The starting design is a 73-residue helical minibinder modelled against a KTSC domain-containing protein from Methanoregula sp. The binding outcomes here, like the structures, are computed, with no affinity measurements behind them.

Target: MERQVVKSVILRSAGYDDVMKILEIEFTSGQVYRFSAVPEKIWKGLMQSPEAGKYFSEKIRPKFRSRLVAGSS

Starting design: MSAFVRYLFREYRRFVRRNGSGREFRRLKRDIARQARSERRRKDAREIFLLFDFLFEPRMEALGLPPDDEEDQ

Predicted starting complex, target first:
């Protein structure tokens, strides 16, 4: 999954698989998480947000299940 | 990444290693907030605290394991 750089204190990069509906986020901590069942609308909103960290915390974290896929847990 | 942000991540990792409680986590955040002497540091700390909340919550929930995978008893 290809990721794009995100300008945020807490997010480093994010990518999206529109077939599997998986949003992958690399945090500045070095951990990478995948969020399942994420509509493309949410992905586009994240990449268009002037405050991506706030968008994540308000629109993504409370709504979608995640799993750690890389980095220290 | 600024030295202040690196310091925040270091303190968080130290807190996690000692299996800190939710009450101790709130105290850690309060102590760090007192050290944030500029508006930029306070803003960065607020965003980092949101990330720490996300990272701390799945650690306690997602494994579903009693702390005794780290059986230190």
């Amino acid at each position: 999954m290809e990721r794009q750089v995100v300008k945020s204190v807490i997010l480093r990069s994010a990518g999206y698989d529109d077939v599997m509906k998986i949003l992958e986020i690399e945090f500045t901590s070095g951990q990478v998480y995948r969020f399942s069942a994420v509509p493309e609308k949410i992905w586009k909103g994240l990449m268009q947000s002037p405050e991506a960290g706030k968008y994540f915390s308000e629109k993504i974290r409370p709504k979608f299940r995640s799993r750690l896929v890389a980095g220290s847990s | 990444m600024s030295a202040f942000v690196r310091y925040l991540f270091r303190e968080y990792r130290r807190f996690v290693r000692r299996n800190g409680s939710g009450r101790e986590f709130r105290r850690l955040k309060r102590d760090i907030a007192r050290q944030a002497r500029s508006e930029r540091r306070r803003k960065d700390a607020r965003e980092i605290f949101l990330l720490f909340d996300f990272l701390f919550e799945p650690r306690m929930e997602a494994l579903g394991l009693p702390p005794d995978d780290e059986e230190d008893q």

Binder helix 3 makes most of the contacts, lying across the target's Val9–Ile10 loop, the strand residues Phe27, Tyr33 and Phe35, a helix bearing Phe56 and Ser57, and the loop residue Arg61. Binder helix 1 reaches the target's Thr28–Ser29 loop. Each trial is compared with the parent, the best design so far, and a variant is carried forward only if it ranks better.

## Trial 1: positions 47 and 54

Binder Glu47 goes to Tyr and Phe54 to Asp, both in helix 3. In the parent, Glu47 touches target Val9, while Phe54 nestles among target Phe27, Tyr33, Phe35, Phe56 and Arg61. Predicted binding is reduced, and the variant has no reliable placement. Burying a carboxylate among aromatic rings is probably costly, though the two substitutions cannot be separated here.

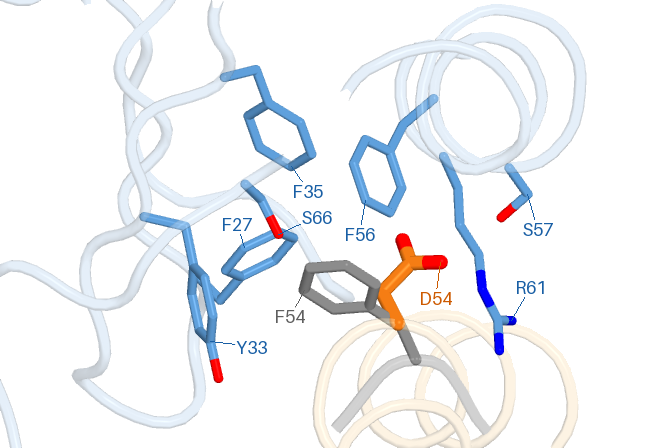
Phe54 to Asp, overlaid on the parent's pose near target Phe27, Tyr33, Phe35, Phe56 and Arg61, with the old side chain gray, the new one orange and target residues blue. These views use one predicted model apiece and draw its polar contacts as dashes; some don't hold up in repeat predictions, and the text doesn't count them.

## Trial 2: position 55

Leu55 to Asp changes the helix 3 residue that lies against target Tyr33. The variant ranks worse and does not dock convincingly. Short, charged aspartate likely cannot replace leucine's nonpolar cover for the ring, and it is also a poorer helix former.

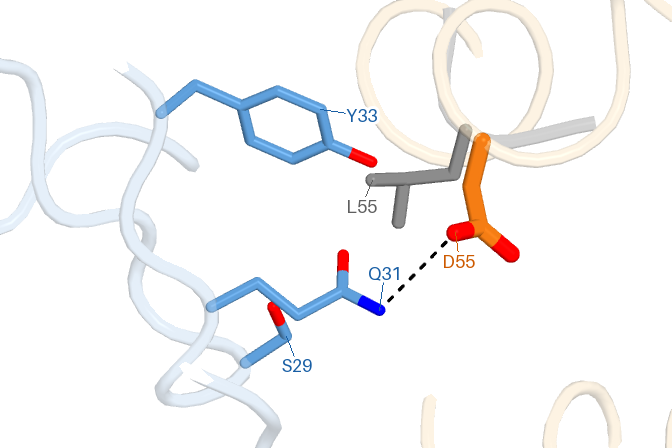
Leu55 to Asp, with target Ser29, Gln31 and Tyr33.

## Trial 3: position 3

Ala3 to Pro falls at the start of binder helix 1, where the alanine has no lasting contact with the target. Predicted binding is essentially unchanged, so the parent stays. Proline makes no contact either, although binder Leu55 now also touches target Gln31. A helix's first turn often accepts proline, which may explain the tolerance.

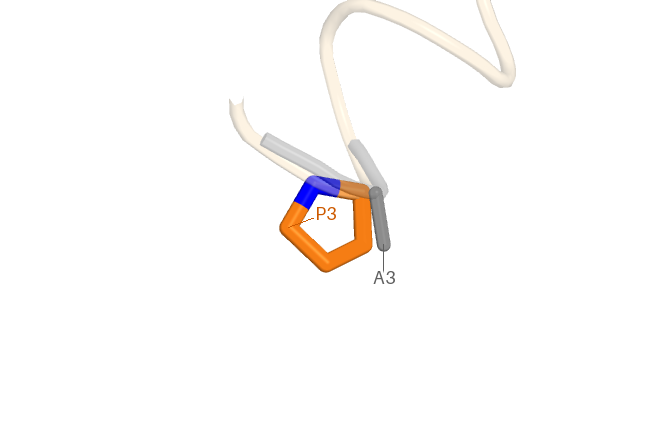
Ala3 to Pro, with no target residue close enough to draw.

## Trial 4: position 47

Glu47 to Thr replaces the binder glutamate resting on target Val9. Computed binding goes down, and the binder's position becomes uncertain. The Val9 contact alone does not explain this. Threonine is shorter, uncharged and less comfortable in a helix, and any of these could matter.

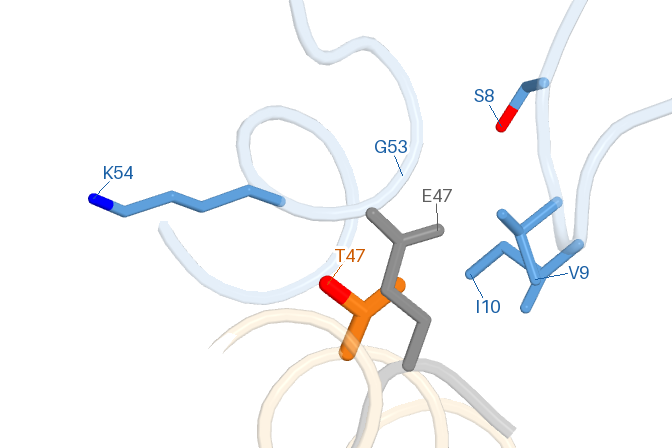
Glu47 to Thr, with target Ser8, Val9, Ile10, Gly53 and Lys54.

## Trial 5: position 55

Leu55 to Tyr puts an aromatic ring where the binder's leucine meets target Tyr33. This design is inferior by the score, with no dependable pose. Since aspartate also ranks worse, the site seems to suit a medium-sized nonpolar side chain over a small charged one or a bulky ring.

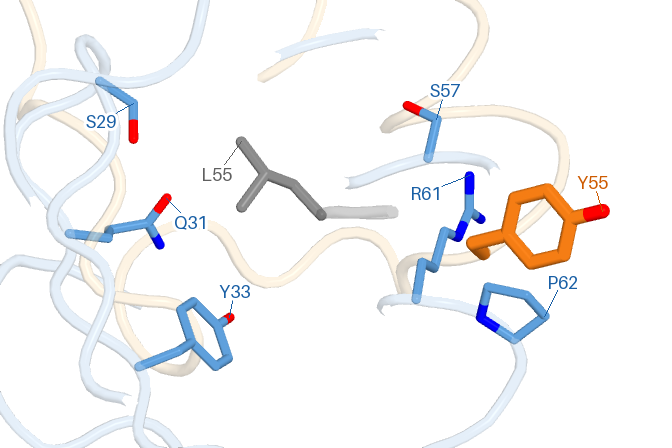
Leu55 to Tyr, overlaid on the parent's pose near target Ser29, Gln31 and Tyr33.

## Trial 6: position 54

Phe54 to Lys exchanges the binder ring held between the target's aromatic cluster and Arg61 for a flexible, positively charged chain. The result ranks worse, and no clear binding arrangement emerges. Lysine probably fills the pocket poorly while bringing like charge close to the arginine.

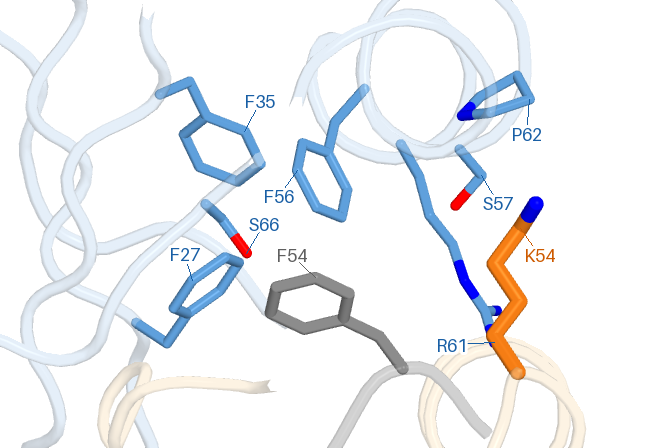
Phe54 to Lys, overlaid on the parent's pose near target Phe27, Phe35, Phe56 and Arg61.

## Trial 7: position 51

Leu51 to Phe enlarges the helix 3 side chain that fits against target Ile10 and Phe27. Predicted binding is reduced, and the docking is no longer trustworthy. Both residues are hydrophobic, so shape is the likely issue: a rigid ring may not fit where the branched leucine does.

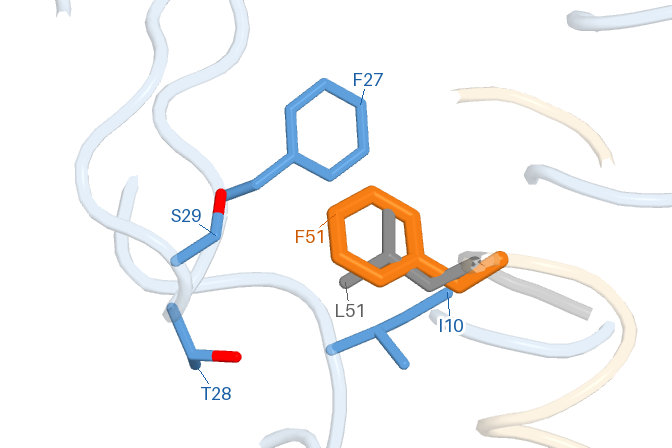
Leu51 to Phe, with target Ile10, Phe27, Thr28 and Ser29.

## Trial 8: position 57

Glu57 to Gln neutralizes the helix 3 residue that forms a salt bridge with target Arg61. The two designs rank about level, and the parent is kept. Glutamine holds no persistent target contact. The bridge therefore appears to add little, as is common for ion pairs that compete with water.

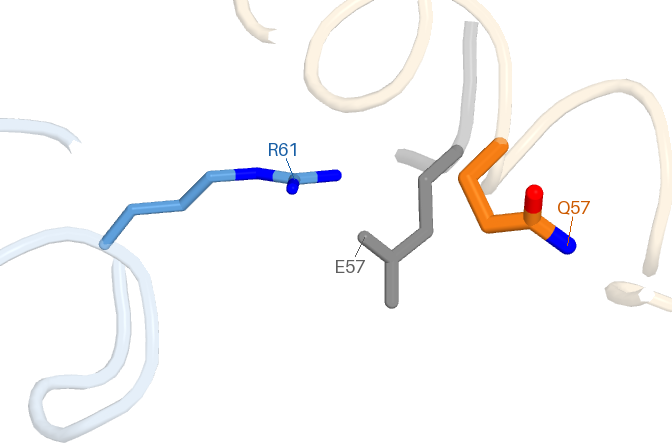
Glu57 to Gln, with target Arg61.

## Trial 9: position 51

Leu51 to Lys brings a charge to the binder's contact with target Ile10 and Phe27. Computed binding goes down, leaving no well-defined complex. These nonpolar neighbors offer little to compensate an amine stripped of water. Together with the phenylalanine result, this suggests that both shape and hydrophobicity count here.

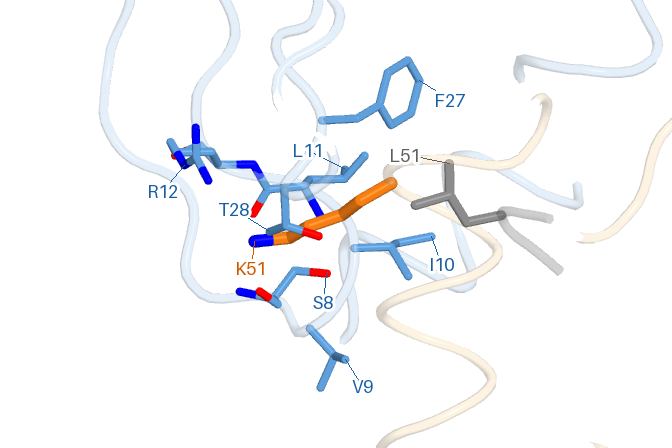
Leu51 to Lys, overlaid on the parent's pose near target Val9, Ile10 and Phe27.

## Trial 10: positions 9 and 47

Binder Phe9 goes to Gln and Glu47 to Ile. The phenylalanine, in helix 1, lies on target Thr28 and Ser29, and the glutamate touches target Val9. The pair is inferior by the score, and its placement is unresolved. Isoleucine might seem a natural partner for valine, but it shares threonine's branching next to the backbone. That, the lost ring, or both could be responsible.

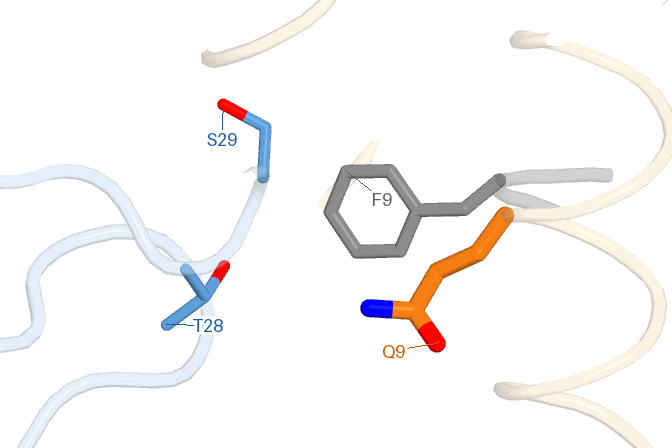
Phe9 to Gln, overlaid on the parent's pose near target Thr28 and Ser29.

## Trial 11: position 9

Phe9 to Arg alters the binder ring covering target Thr28 and Ser29. It ranks worse than the parent and yields no credible pose. Although these target residues are polar, their loop may be better served by a flat nonpolar face than by a mobile charged chain. The ring could also help hold the binder's helices together.

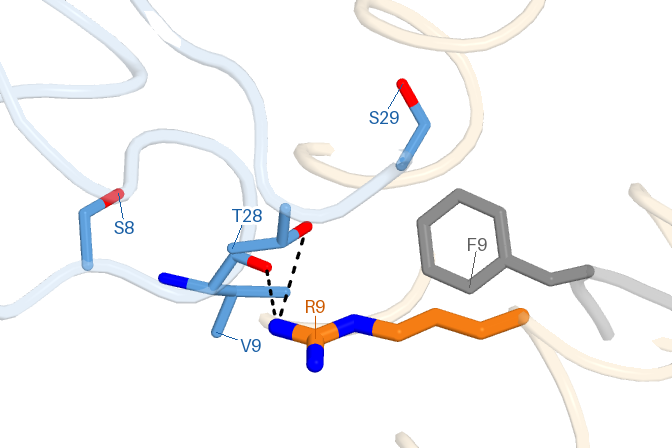
Phe9 to Arg, with target Ser8, Val9, Thr28 and Ser29.

## Trial 12: position 54

Phe54 to Glu places a binder acid where the ring contacts target Phe27, Tyr33, Phe35, Phe56 and Arg61. Predicted binding is reduced, with no settled position on the target. Glutamate could in principle pair with the arginine, but either sign of charge ranks worse here, pointing to the loss of aromatic packing as the common cause.

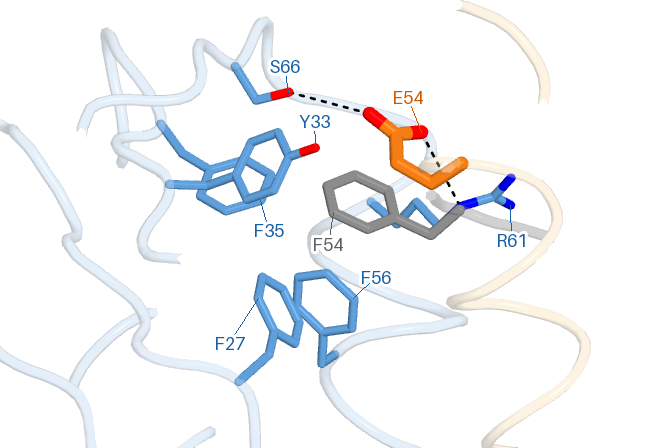
Phe54 to Glu, with target Phe27, Tyr33, Phe35, Phe56, Arg61 and Ser66.

## Trial 13: positions 50 and 54

Binder Leu50 goes to Phe and Phe54 to Ala. Leu50, in helix 3, touches target Ser57 and has a backbone hydrogen bond with target Arg61, while Phe54 occupies the aromatic pocket. Computed binding goes down, and the model cannot place the binder reliably. Alanine would leave the pocket largely empty, which could account for the result, so little can be concluded about phenylalanine at 50.

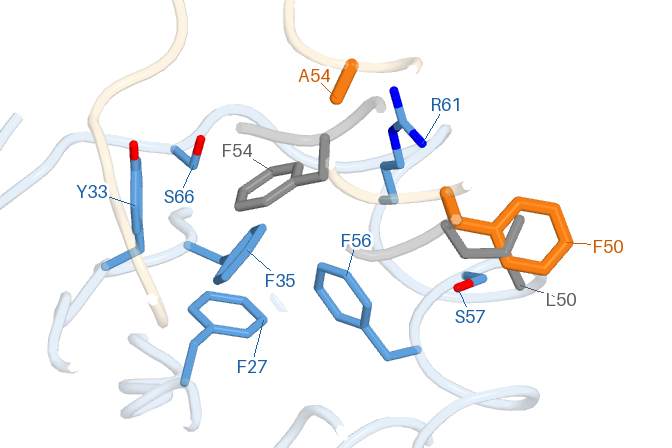
Phe54 to Ala and Leu50 to Phe, overlaid on the parent's pose near target Phe27, Tyr33, Phe35, Phe56, Ser57 and Arg61.

## Trial 14: positions 9 and 47

Phe9 to Gly and Glu47 to Gly remove the binder side chains that meet the target's Thr28–Ser29 loop and Val9, respectively. The variant ranks worse and lacks a convincing pose. Besides erasing those contacts, glycine probably loosens both helices, and the share of each substitution is unknown.

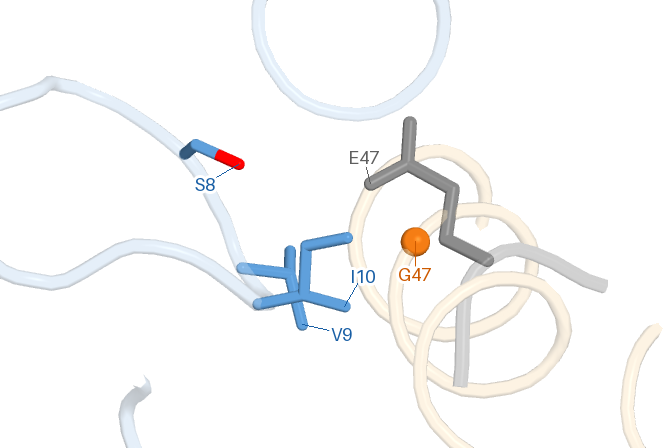
Glu47 to Gly, with target Ser8, Val9 and Ile10.

## Trial 15: positions 48 and 50

Binder Ile48 goes to Leu and Leu50 to Tyr, both in helix 3. Ile48 rests on target Val9, and Leu50 touches target Ser57, with a backbone hydrogen bond to target Arg61. Predicted binding is greatly improved, and this variant becomes the parent.

Leu48 keeps the Val9 contact. Tyr50 spreads along the target helix over Gly53, Lys54 and Ser57, though the hydrogen bond to Arg61 is gone. Binder Asp44 now touches target Val9, and binder Glu47 hydrogen bonds to the backbone of target Gly53. Glycine leaves an open surface that a flat ring can plausibly cover, while leucine favors a helix more than isoleucine does. Neither substitution is tried alone, so the credit belongs to the pair.

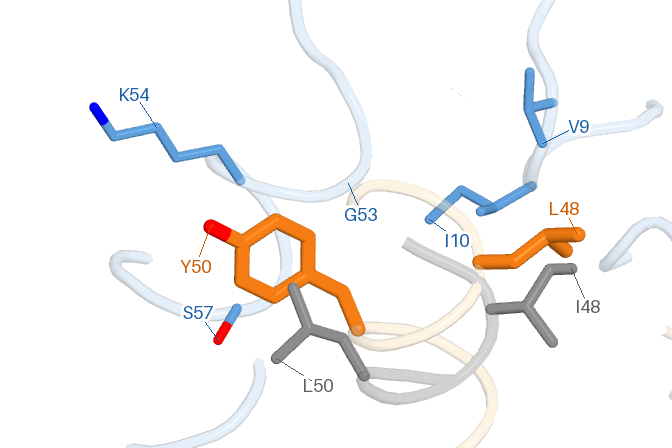
Leu50 to Tyr and Ile48 to Leu, with target Val9, Ile10, Gly53, Lys54 and Ser57.

## Trial 16: position 54

Phe54 to Ile puts a branched aliphatic side chain in place of the binder ring among target Phe27, Tyr33, Phe35, Phe56 and Arg61. The design is far inferior by the score to the new parent, and its pose is unreliable. Hydrophobicity alone is apparently insufficient. Every replacement tried here gives up a large, flat ring that can both fill the pocket and engage its aromatic walls.

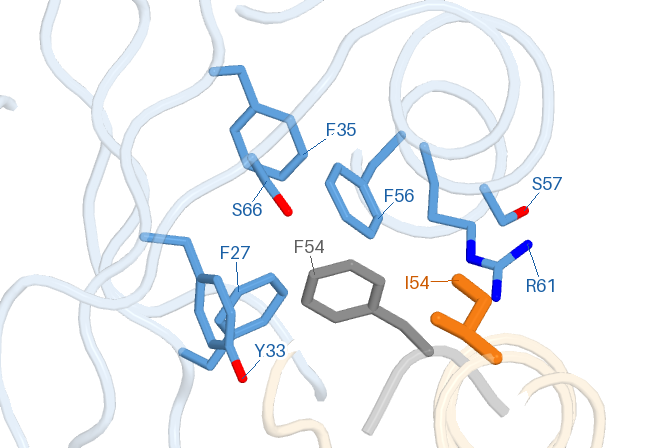
Phe54 to Ile, with target Phe27, Tyr33, Phe35, Phe56 and Arg61.

## Trial 17: position 8

Leu8 to Ala shortens a side chain in binder helix 1 that has no regular contact with the target. Computed binding goes up, and the substitution is carried forward. Alanine does not reach the target either, and binder Asp44 loses its contact with target Val9. The contacts do not explain the gain, which may come from how the binder's own helices pack.

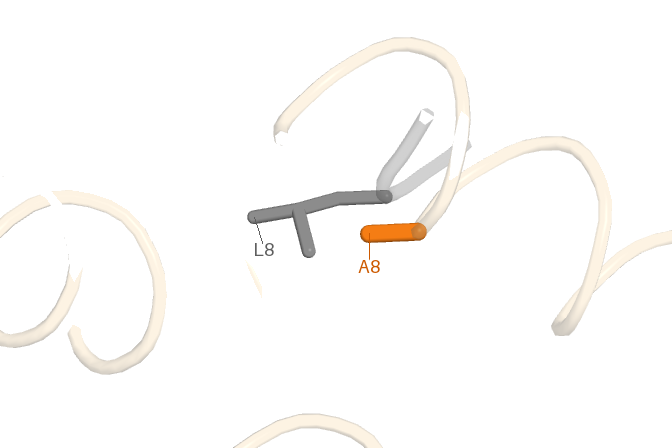
Leu8 to Ala, with no target residue near enough to show.

## Trial 18: position 58

Pro58 to Gln changes a helix 3 residue with no consistent target contact. The variant ranks better and becomes the parent. Gln58 lies against target Tyr33 and hydrogen bonds to target Ser66. Its longer, amide-tipped side chain seems suited to this partly polar rim of the pocket, and replacing proline may also relax the helix.

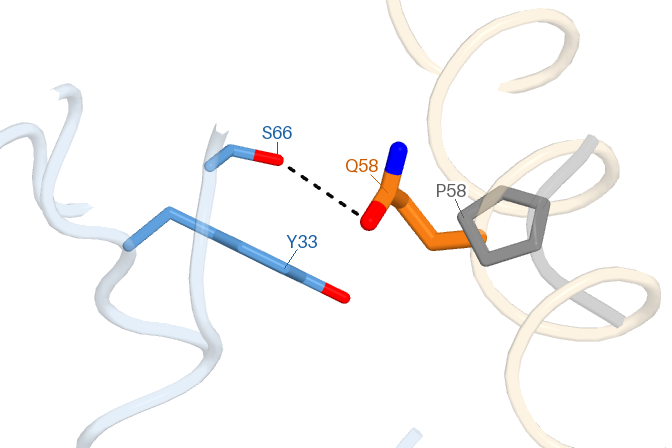
Pro58 to Gln, with target Tyr33 and Ser66.

## The final design and what the target favors

The best design overall carries Leu8 to Ala, Ile48 to Leu, Leu50 to Tyr and Pro58 to Gln. It ranks far better than the start and has a confidently predicted interface, in which binder Val5 also touches target Val9 and binder Phe54 also reaches target Ser66.

Final design: MSAFVRYAFREYRRFVRRNGSGREFRRLKRDIARQARSERRRKDARELFYLFDFLFEQRMEALGLPPDDEEDQ

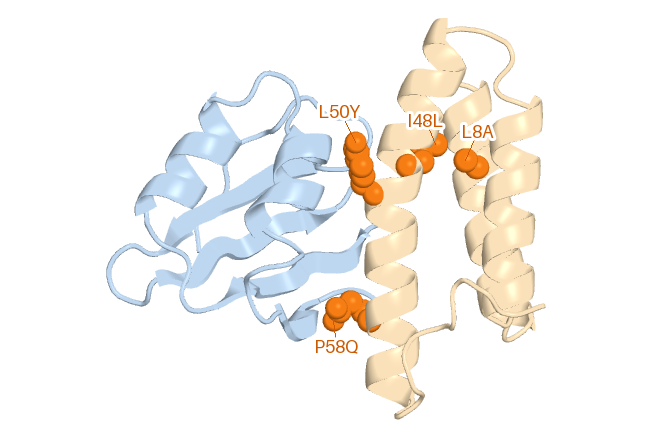
The whole final complex, with the target pale blue, the binder pale orange and the side chains that differ from the start as orange spheres.

The predictions favor a binder helix with phenylalanine at 54 in the target's aromatic pocket, flanked by leucines at 51, against target Ile10 and Phe27, and at 55, against target Tyr33. They also favor keeping binder Phe9 on the target's Thr28–Ser29 loop and binder Glu47 beside target Val9.

Around this core, predicted binding benefits from tyrosine at 50 over the target's Gly53–Ser57 stretch, taken together with leucine at 48 on target Val9, and from glutamine at 58 reaching target Tyr33 and Ser66. Alanine is preferred to leucine at binder position 8, for reasons that remain unclear, while position 3 accepts proline and the salt bridge from position 57 appears optional.

The changes to avoid, by these predictions, are charged replacements at binder positions 9, 51, 54 and 55, aromatic rings in place of the leucines at 51 and 55, threonine at 47, and loss of the ring at 54, even to another hydrophobic residue.